Redesigning a nanobody against an archaeal thiamine-binding protein

The target is an MTH1187 family thiamine-binding protein from Archaea: MPLANVTVIPLGTGSTSLSKYIADCVKEIEKTGIKHTLTPFGSVLEGSLDEIFEVIKMIHEVPFKHGVMRVATLVNIDDRRDKKGSAEQKLKSVKDRLET

The starting nanobody, numbered sequentially along its chain: QVQLQESGGGLVQAGGSLRLSCAASGTTARIFLMGWYRQAPGKERELVASILSGGYANYADSVKGRFTISRDNAKNTVYLQMNSLKPEDTAVYYCAVRLFGTGGRGSLFAYWGQGTQVTVSS

Computed backbone of the complex, before any changes:
Amino acid sequence: MPLANVTVIPLGTGSTSLSKYIADCVKEIEKTGIKHTLTPFGSVLEGSLDEIFEVIKMIHEVPFKHGVMRVATLVNIDDRRDKKGSAEQKLKSVKDRLET
Amino acid sequence: QVQLQESGGGLVQAGGSLRLSCAASGTTARIFLMGWYRQAPGKERELVASILSGGYANYADSVKGRFTISRDNAKNTVYLQMNSLKPEDTAVYYCAVRLFGTGGRGSLFAYWGQGTQVTVSS
Repeated sequence: MPLANVTVIPLGTGSTSLSKYIADCVKEIEKTGIKHTLTPFGSVLEGSLDEIFEVIKMIHEVPFKHGVMRVATLVNIDDRRDKKGSAEQKLKSVKDRLET
Repeated sequence: QVQLQESGGGLVQAGGSLRLSCAASGTTARIFLMGWYRQAPGKERELVASILSGGYANYADSVKGRFTISRDNAKNTVYLQMNSLKPEDTAVYYCAVRLFGTGGRGSLFAYWGQGTQVTVSS
């Protein structure tokens, strides 16, 4: 199962506060029902690659709908196909090694 | 042009069950998201449940444990099984879909059915 970290960065807003735009992105993610986790750096999405890219296109547009004229969106994708994985399984694997 | 055909609404006593169906036609594109919304008189339309192409479902808190959404990708059809119905579930229920490749402009759902009435009497 592919994982993606997505960070939507509105530019040129005239404010250092981005929480309004981030909250609206999360609301759009929630409406899709895609498995997701909010982090300080963005949202981690878990789904098929096609589902992930559809959601990325949706949330990239959110700041534009609020009058923002420039958005930078950062995406990191981990797509492991030799073994079934999840965000929880990746964390568990690291945690297990820390306790040896 | 996508056409949505809803069925399964009607009148039912409280505690009863109904199953809604919605078939999408008129497209060869894959369907990203299928969902059910409802609107009671004097209230805003609200999401009831939605389901992704991969089968992940999302539910409004008010229906969790009572309603089940499912989809048949071969038939492009979404279902809503509504159990333990309450009078407050009375509303017009709308089917909605989003295709893959729609982009991010506009609303989450681009295509809507005409709605089907669900009435739950005490």

All structures and binding effects here are computed predictions, and none has been measured.

Do F32R and S50Q hurt predicted binding? The nanobody's Phe32, in CDR1, rests against the target's Thr32, Glu51, Glu54 and Val55, while Ser50 in CDR2 only grazes target Lys31 and Thr32. Yes, binding is predicted to suffer badly, and the starting design stays. The variant has no reliable placement on the target. A charged arginine may fit poorly where the ring covered nonpolar surface, though Gln50 could share the blame.

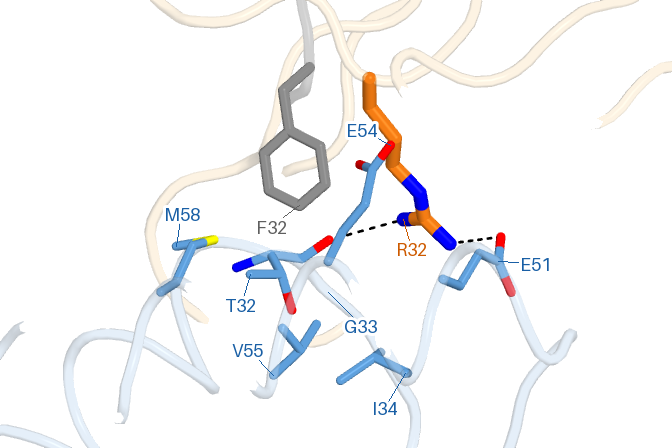
F32R beside target Thr32, Glu51, Glu54 and Val55, with the old side chain gray, the new one orange and target residues blue. Throughout, dashed lines are the polar contacts of just the one model drawn; only those that persist from model to model count as bonds in the text.

Which is predicted to bind more strongly, the starting design or a variant with G103S and S107D? Both sites are in CDR3, where Gly103 brushes the target's Glu54, Lys57 and Met58, and Ser107 has no lasting contact. The variant appears stronger in the prediction and becomes the best design so far. Neither new residue touches the target steadily. However, framework Leu47 now meets target Lys31 and Thr102 gains a backbone hydrogen bond to target Lys57, while Asn58 eases away from target Gly33. The benefit may be indirect, through the loop's shape.

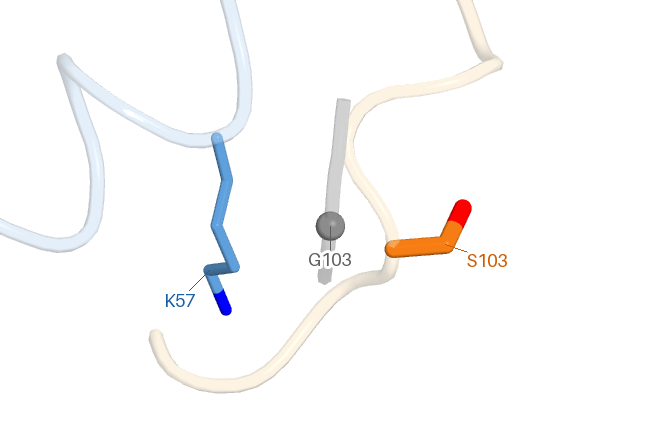
G103S near target Lys57.

Are L52N and F100N good or bad for predicted binding? Leu52 in CDR2 lies against the target's Thr32, Ile34 and Glu51, and Phe100 in CDR3 covers target Asp50, Glu51 and Glu54. Very bad, by prediction. Asn52 finds a hydrogen bond to the backbone of target Thr32, but Asn100 hardly reaches the target, and Gly54 loses its backbone bond to target Glu51. The new polar contact probably cannot replace the surface buried by two hydrophobic side chains.

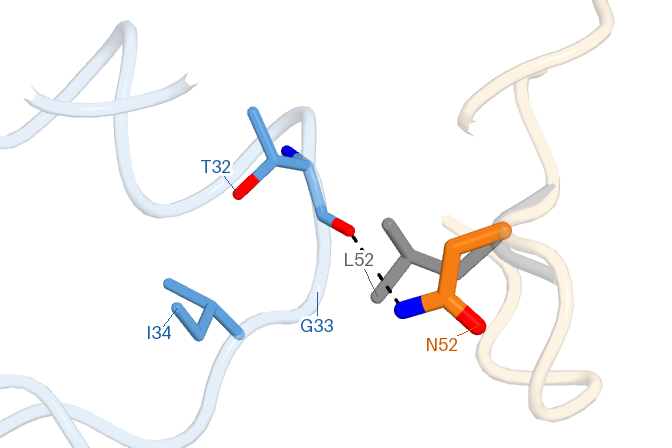
L52N with target Thr32, Gly33 and Ile34, the old binder laid onto the new pose.

With L33F and G104S, is the nanobody still expected to hold on as well? Leu33 in CDR1 leans on target Thr32, and Gly104 in CDR3 skims target Lys57, Met58, Glu61 and Lys65. Yes, about as well in the prediction, so neither substitution is kept. Phe33 meets the same threonine, and Ser104 just reaches target Glu61. CDR2 gains contacts, including Tyr56 against target Lys35, but Leu47 and Ser50 let go of target Lys31, and Arg98 loses its salt bridge to target Glu54. These changes may roughly cancel.

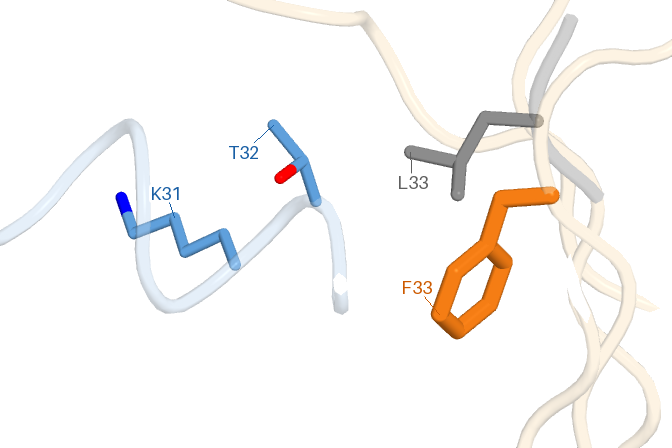
L33F next to target Lys31 and Thr32.

Is a variant with A57S and L108I predicted to hold the target more tightly? Ala57 in CDR2 lightly touches target Gly33, and Leu108 in CDR3 sits against target Lys31 and Met58. Seemingly not: its predicted grip stays similar, and the best design so far stands. Both replacements keep the old contacts. Isoleucine matches leucine in size and greasiness, which is probably what the methionine and the lysine's hydrocarbon stem need.

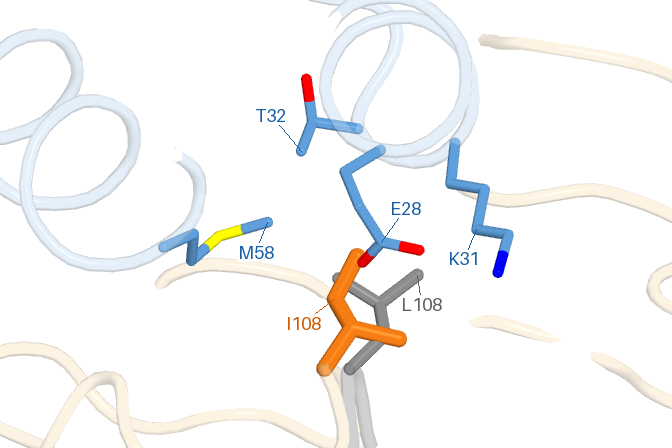
L108I among target Glu28, Lys31, Thr32 and Met58.

Would F100L with L108F be a gain or a loss? This exchanges the CDR3 ring over target Asp50, Glu51 and Glu54 with the leucine against target Lys31 and Met58. A large predicted loss, with no dependable binding arrangement. Both sites remain hydrophobic, so shape seems to matter too. Position 100 may need the broad ring, or position 108 may lack room for one.

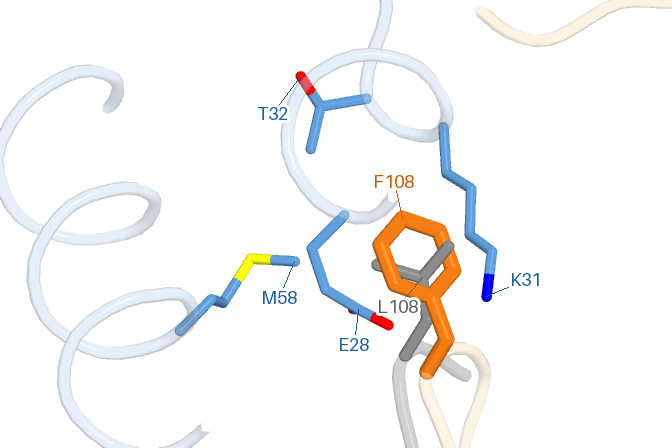
L108F with target Glu28, Lys31, Thr32 and Met58.

Is there a cost to making F32L and G54S? Phe32 touches the target's Thr32, Glu51, Glu54, Val55 and Met58, and Gly54 in CDR2 hydrogen-bonds through its backbone to target Glu51. No, the pair is predicted to be essentially neutral and is set aside. Leu32 keeps only the glutamates, and Arg98 loses its salt bridge. Ser54 retains the backbone bond and adds a side-chain bond to target Glu51, which may offset those losses.

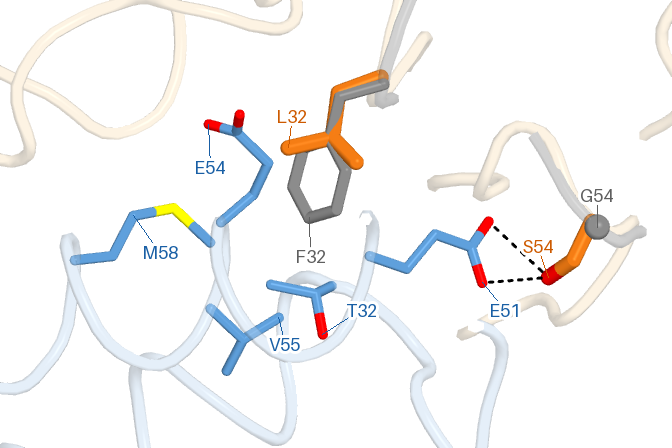
F32L and G54S with target Thr32, Glu51, Glu54, Val55 and Met58.

How does a variant with S50A and G54A rank against the best design so far? In that design, Ser50 hydrogen-bonds to the backbone of target Lys31, and Gly54 to target Glu51. The existing design is predicted to bind far more strongly. Both bonds vanish, and Phe32 slips off target Val55. Alanine has no hydroxyl to offer at either site. Since the Ser50 bond was lost earlier without apparent harm, position 54 is a plausible contributor.

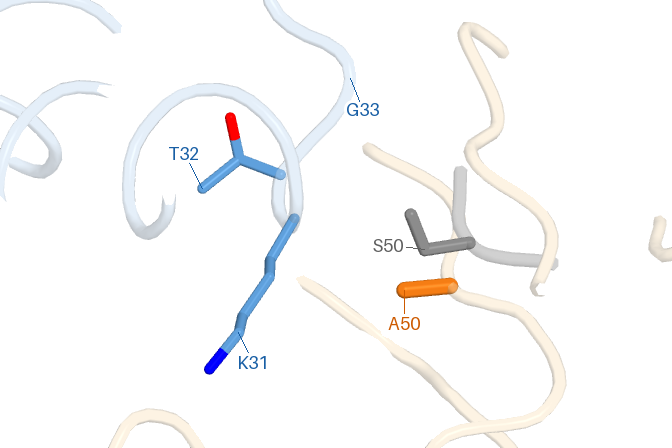
S50A beside target Lys31, Thr32 and Gly33.

What about S53K and A57R in CDR2, good or bad? Ser53 hydrogen-bonds to target Glu51, while Ala57 makes glancing contact with target Gly33. Bad: binding is predicted to weaken. Lys53 scarcely meets the glutamate, and Arg57 gains nothing over alanine. A lysine near an acid sounds attractive, but it is probably too long to reproduce serine's close hydrogen bond.

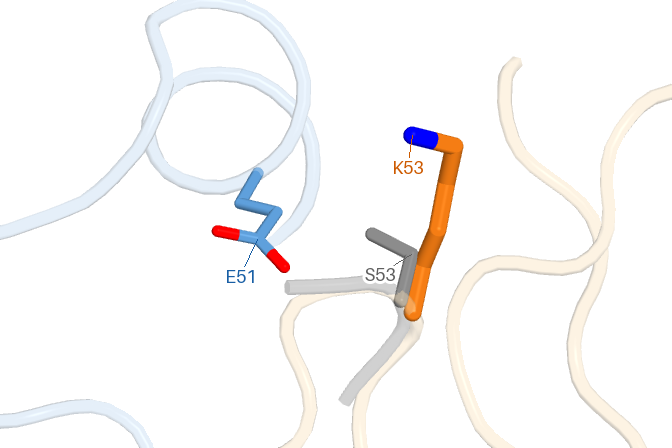
S53K near target Glu51.

Does predicted binding hold up with G54A and G104I? Gly54 supplies its backbone bond to target Glu51, and Gly104 hovers by target Lys57, Met58, Glu61 and Lys65. No, the variant is expected to hold on less well. Ala54 again loses the bond, and Ile104 only brushes target Glu61. The recurring loss points toward Ala54, although a branched side chain at 104 could also strain CDR3.

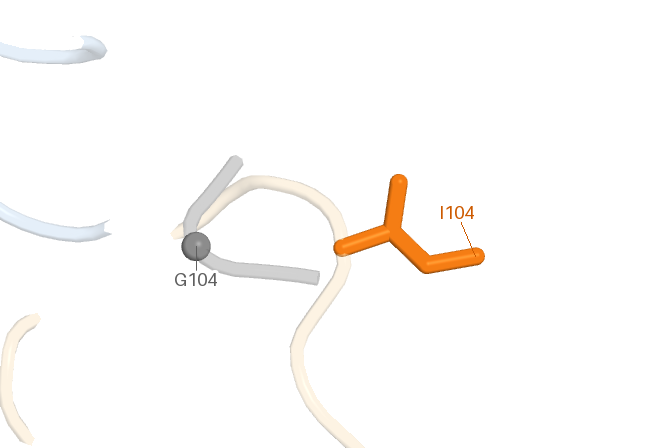
G104I, with the old binder laid onto the new pose and no target residue close enough to draw.

Do R98G and L108D tighten the modelled grip? Arg98 in CDR3 forms a salt bridge with target Glu54 and lies along target Met58, which Leu108 also touches, together with target Lys31. Seemingly not: the predicted grip loosens drastically, leaving no trustworthy complex. The pair removes a charge partner and strips cover from the methionine. It probably also brings an acid near target Glu28.

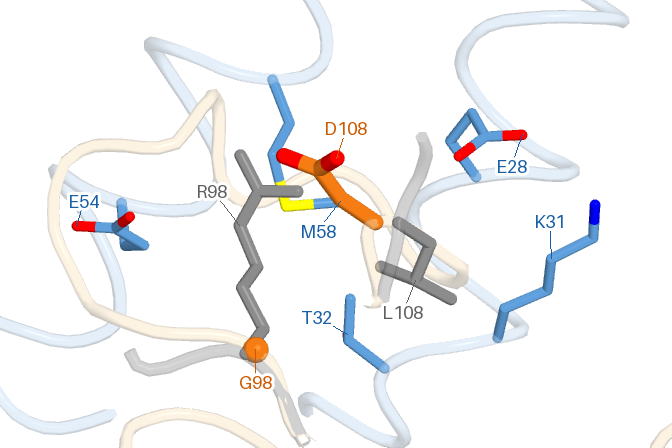
L108D and R98G laid onto the earlier design's pose, with target Glu28, Lys31, Glu54 and Met58.

Gain or loss for N58E with G104V? Asn58 in CDR2 sits lightly by the target's Glu30, Lys31 and Gly33, and Gly104 lightly by the target helix carrying Lys57 and Glu61. A heavy predicted loss, with no clear docking position. Such faint contacts explain little. Glu58 might be repelled by target Glu30, or valine might prevent a turn that glycine allows.

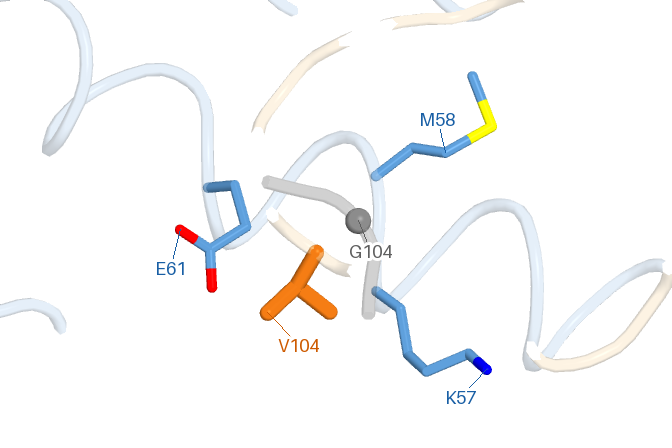
G104V laid onto the earlier design's pose, with target Lys57, Met58 and Glu61.

Would G54Y and N58D be expected to harm binding? These replace the glycine bonded to target Glu51 and the asparagine near target Glu30, Lys31 and Gly33. Yes, severely, according to the prediction, and the nanobody's position becomes uncertain. Tyrosine may be too bulky for a spot that accepted serine, and aspartate again puts negative charge near target Glu30.

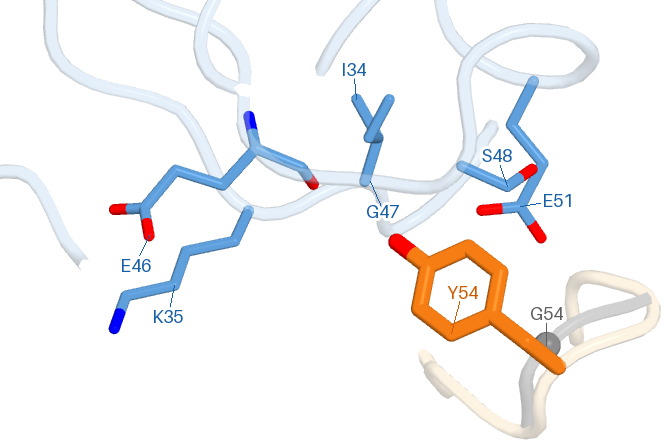
G54Y laid onto the earlier design's pose, with target Ile34, Lys35, Ser48 and Glu51.

Which is predicted to bind more strongly, the best design so far or one with N58D and T102S? Asn58 borders target Glu30, while Thr102 in CDR3 hydrogen-bonds to target Glu54 and, by its backbone, to target Lys57. The existing design is predicted to win by a wide margin, and the variant finds no convincing fit. Serine keeps threonine's hydroxyl, so suspicion falls on Asp58. Every variant with an acid there has fared very poorly, though always with a second substitution.

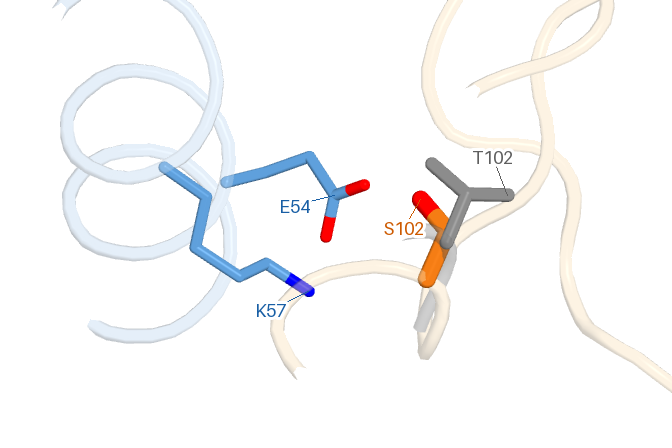
T102S laid onto the earlier design's pose, with target Glu54 and Lys57.

Are R105M and L108I good or bad together? Arg105 in CDR3 rests on target Glu61, and Leu108 on target Lys31 and Met58. Neither, in the prediction, so nothing is carried forward. Ile108 keeps leucine's partners, and Met105 moves to target Glu28, Val62 and Lys65. Tyr56 gains contacts, while Leu47 and Ser50 release target Lys31 and Thr102 releases target Lys57. Position 105 appears able to change partners without needing its charge.

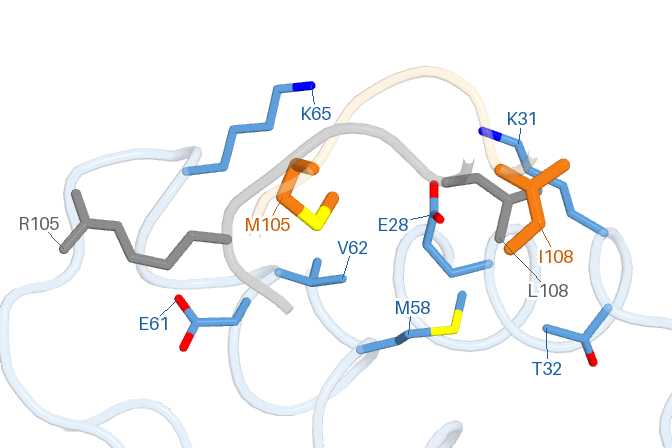
L108I and R105M with target Glu28, Lys31, Met58, Glu61, Val62 and Lys65.

Does the modelled nanobody hold on as well with L52D and T102R? Leu52 nestles against target Thr32, Ile34 and Glu51, and Thr102 bonds to target Glu54 and Lys57. No, it is predicted to hold on far less well, with no credible bound structure. Asp52 would put an acid beside the target's isoleucine and glutamate, echoing the earlier polar replacement there. Arg102 may also crowd or repel target Lys57.

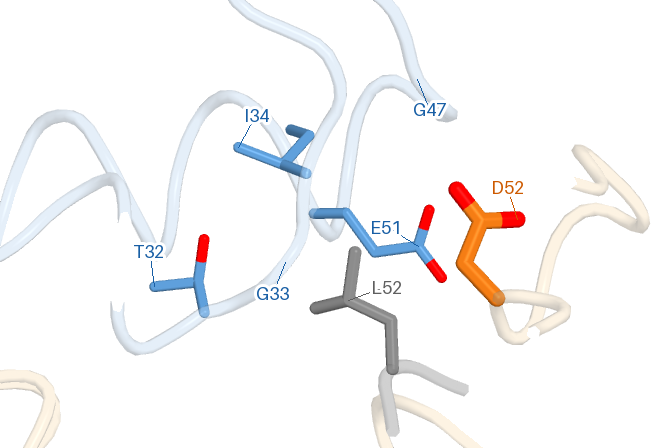
L52D with target Thr32, Gly33, Ile34 and Glu51.

Are G101R and L108E expected to give a tighter hold? Gly101 in CDR3 makes a backbone hydrogen bond to target Glu54, and Leu108 covers target Lys31 and Met58. Seemingly not, for the predicted hold is much looser. Arg101 bonds through its backbone to target Glu54 and Lys57 and forms a salt bridge with the former, but presses its charge close to the latter. Glu108 sits near target Glu28, also a like charge. Leu47, Arg98 and Thr102 lose contacts too. Repulsion and lost packing probably outweigh the new bonds.

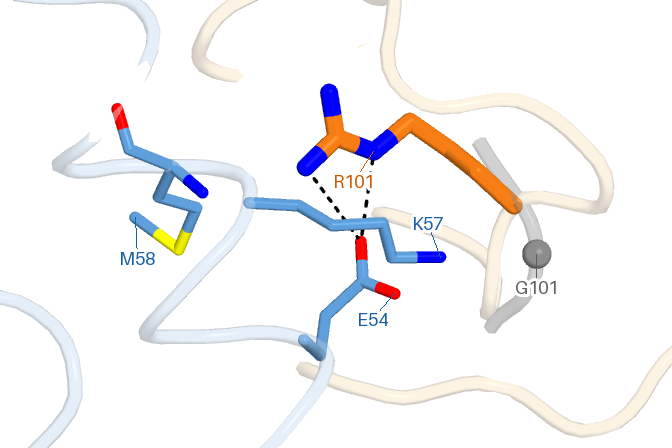
G101R with target Glu54, Lys57 and Met58.

Would L99P and L108P be a gain or a loss? Both are in CDR3, where Leu99 only grazes target Glu54 and Leu108 lies against target Lys31 and Met58. A predicted gain, and both are kept. Pro99 stays peripheral, while Pro108 retains leucine's partners and adds target Glu28. Asn58 returns to target Gly33, though Asp107 now approaches the like charge of target Glu28. The prolines may stiffen the loop in its binding shape, but their contributions cannot be separated.

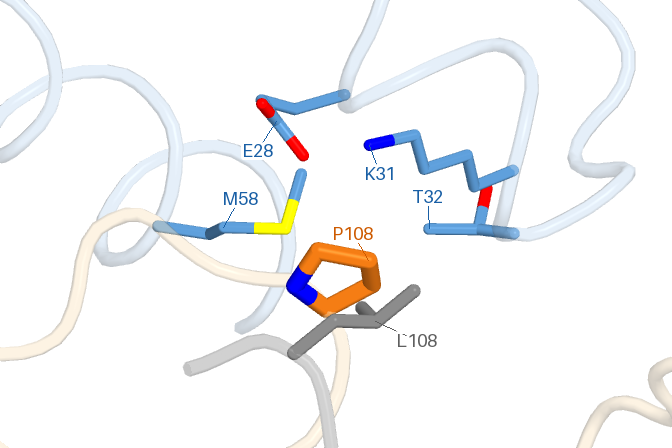
L108P among target Glu28, Lys31, Thr32 and Met58.

The best design overall carries L99P, G103S, S107D and L108P, and is predicted to bind far better than the start, with a confidently modelled interface: QVQLQESGGGLVQAGGSLRLSCAASGTTARIFLMGWYRQAPGKERELVASILSGGYANYADSVKGRFTISRDNAKNTVYLQMNSLKPEDTAVYYCAVRPFGTSGRGDPFAYWGQGTQVTVSS

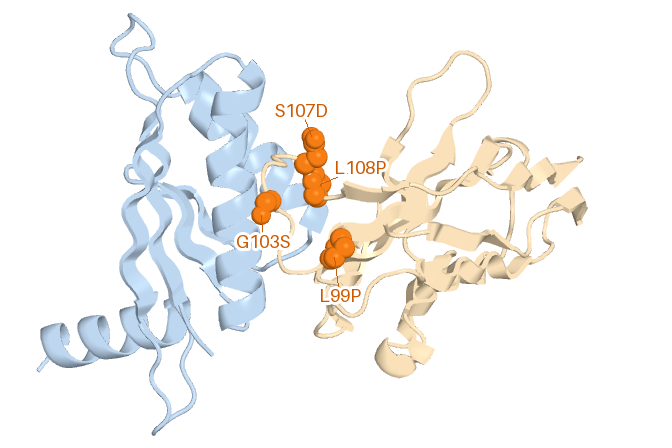
The final complex, with the target pale blue, the nanobody pale orange and side chains that differ from the start as orange spheres.

So what does this target want? The predictions favor hydrophobic cover over its helices and the adjoining loop: Phe32 by target Thr32 and Val55, Leu52 by target Ile34, and Phe100 across target Asp50, Glu51 and Glu54. Leucine at 32 was tolerated alongside Ser54. Position 108 seems to need a compact nonpolar side chain against target Lys31 and Met58, such as proline, leucine or isoleucine.

Around these sit the polar contacts. Target Glu51 takes hydrogen bonds from Ser53 and from glycine or serine at 54. Target Glu54 pairs with Arg98 and, along with target Lys57, bonds to the backbone of Gly101 and Thr102. In the final model, Ser50 and Asn58 bond to the target's backbone, Arg30 forms a salt bridge with target Asp50, and Asp107 forms one with target Lys65.

The predictions favor keeping these contacts while refining CDR3, where all the retained substitutions lie. They argue against acids at 58 or 108, polar residues at 52, alanine or tyrosine at 54, branched residues at 104, and long basic side chains added simply because a target glutamate is nearby. Because substitutions always came in pairs, each of these preferences remains an inference.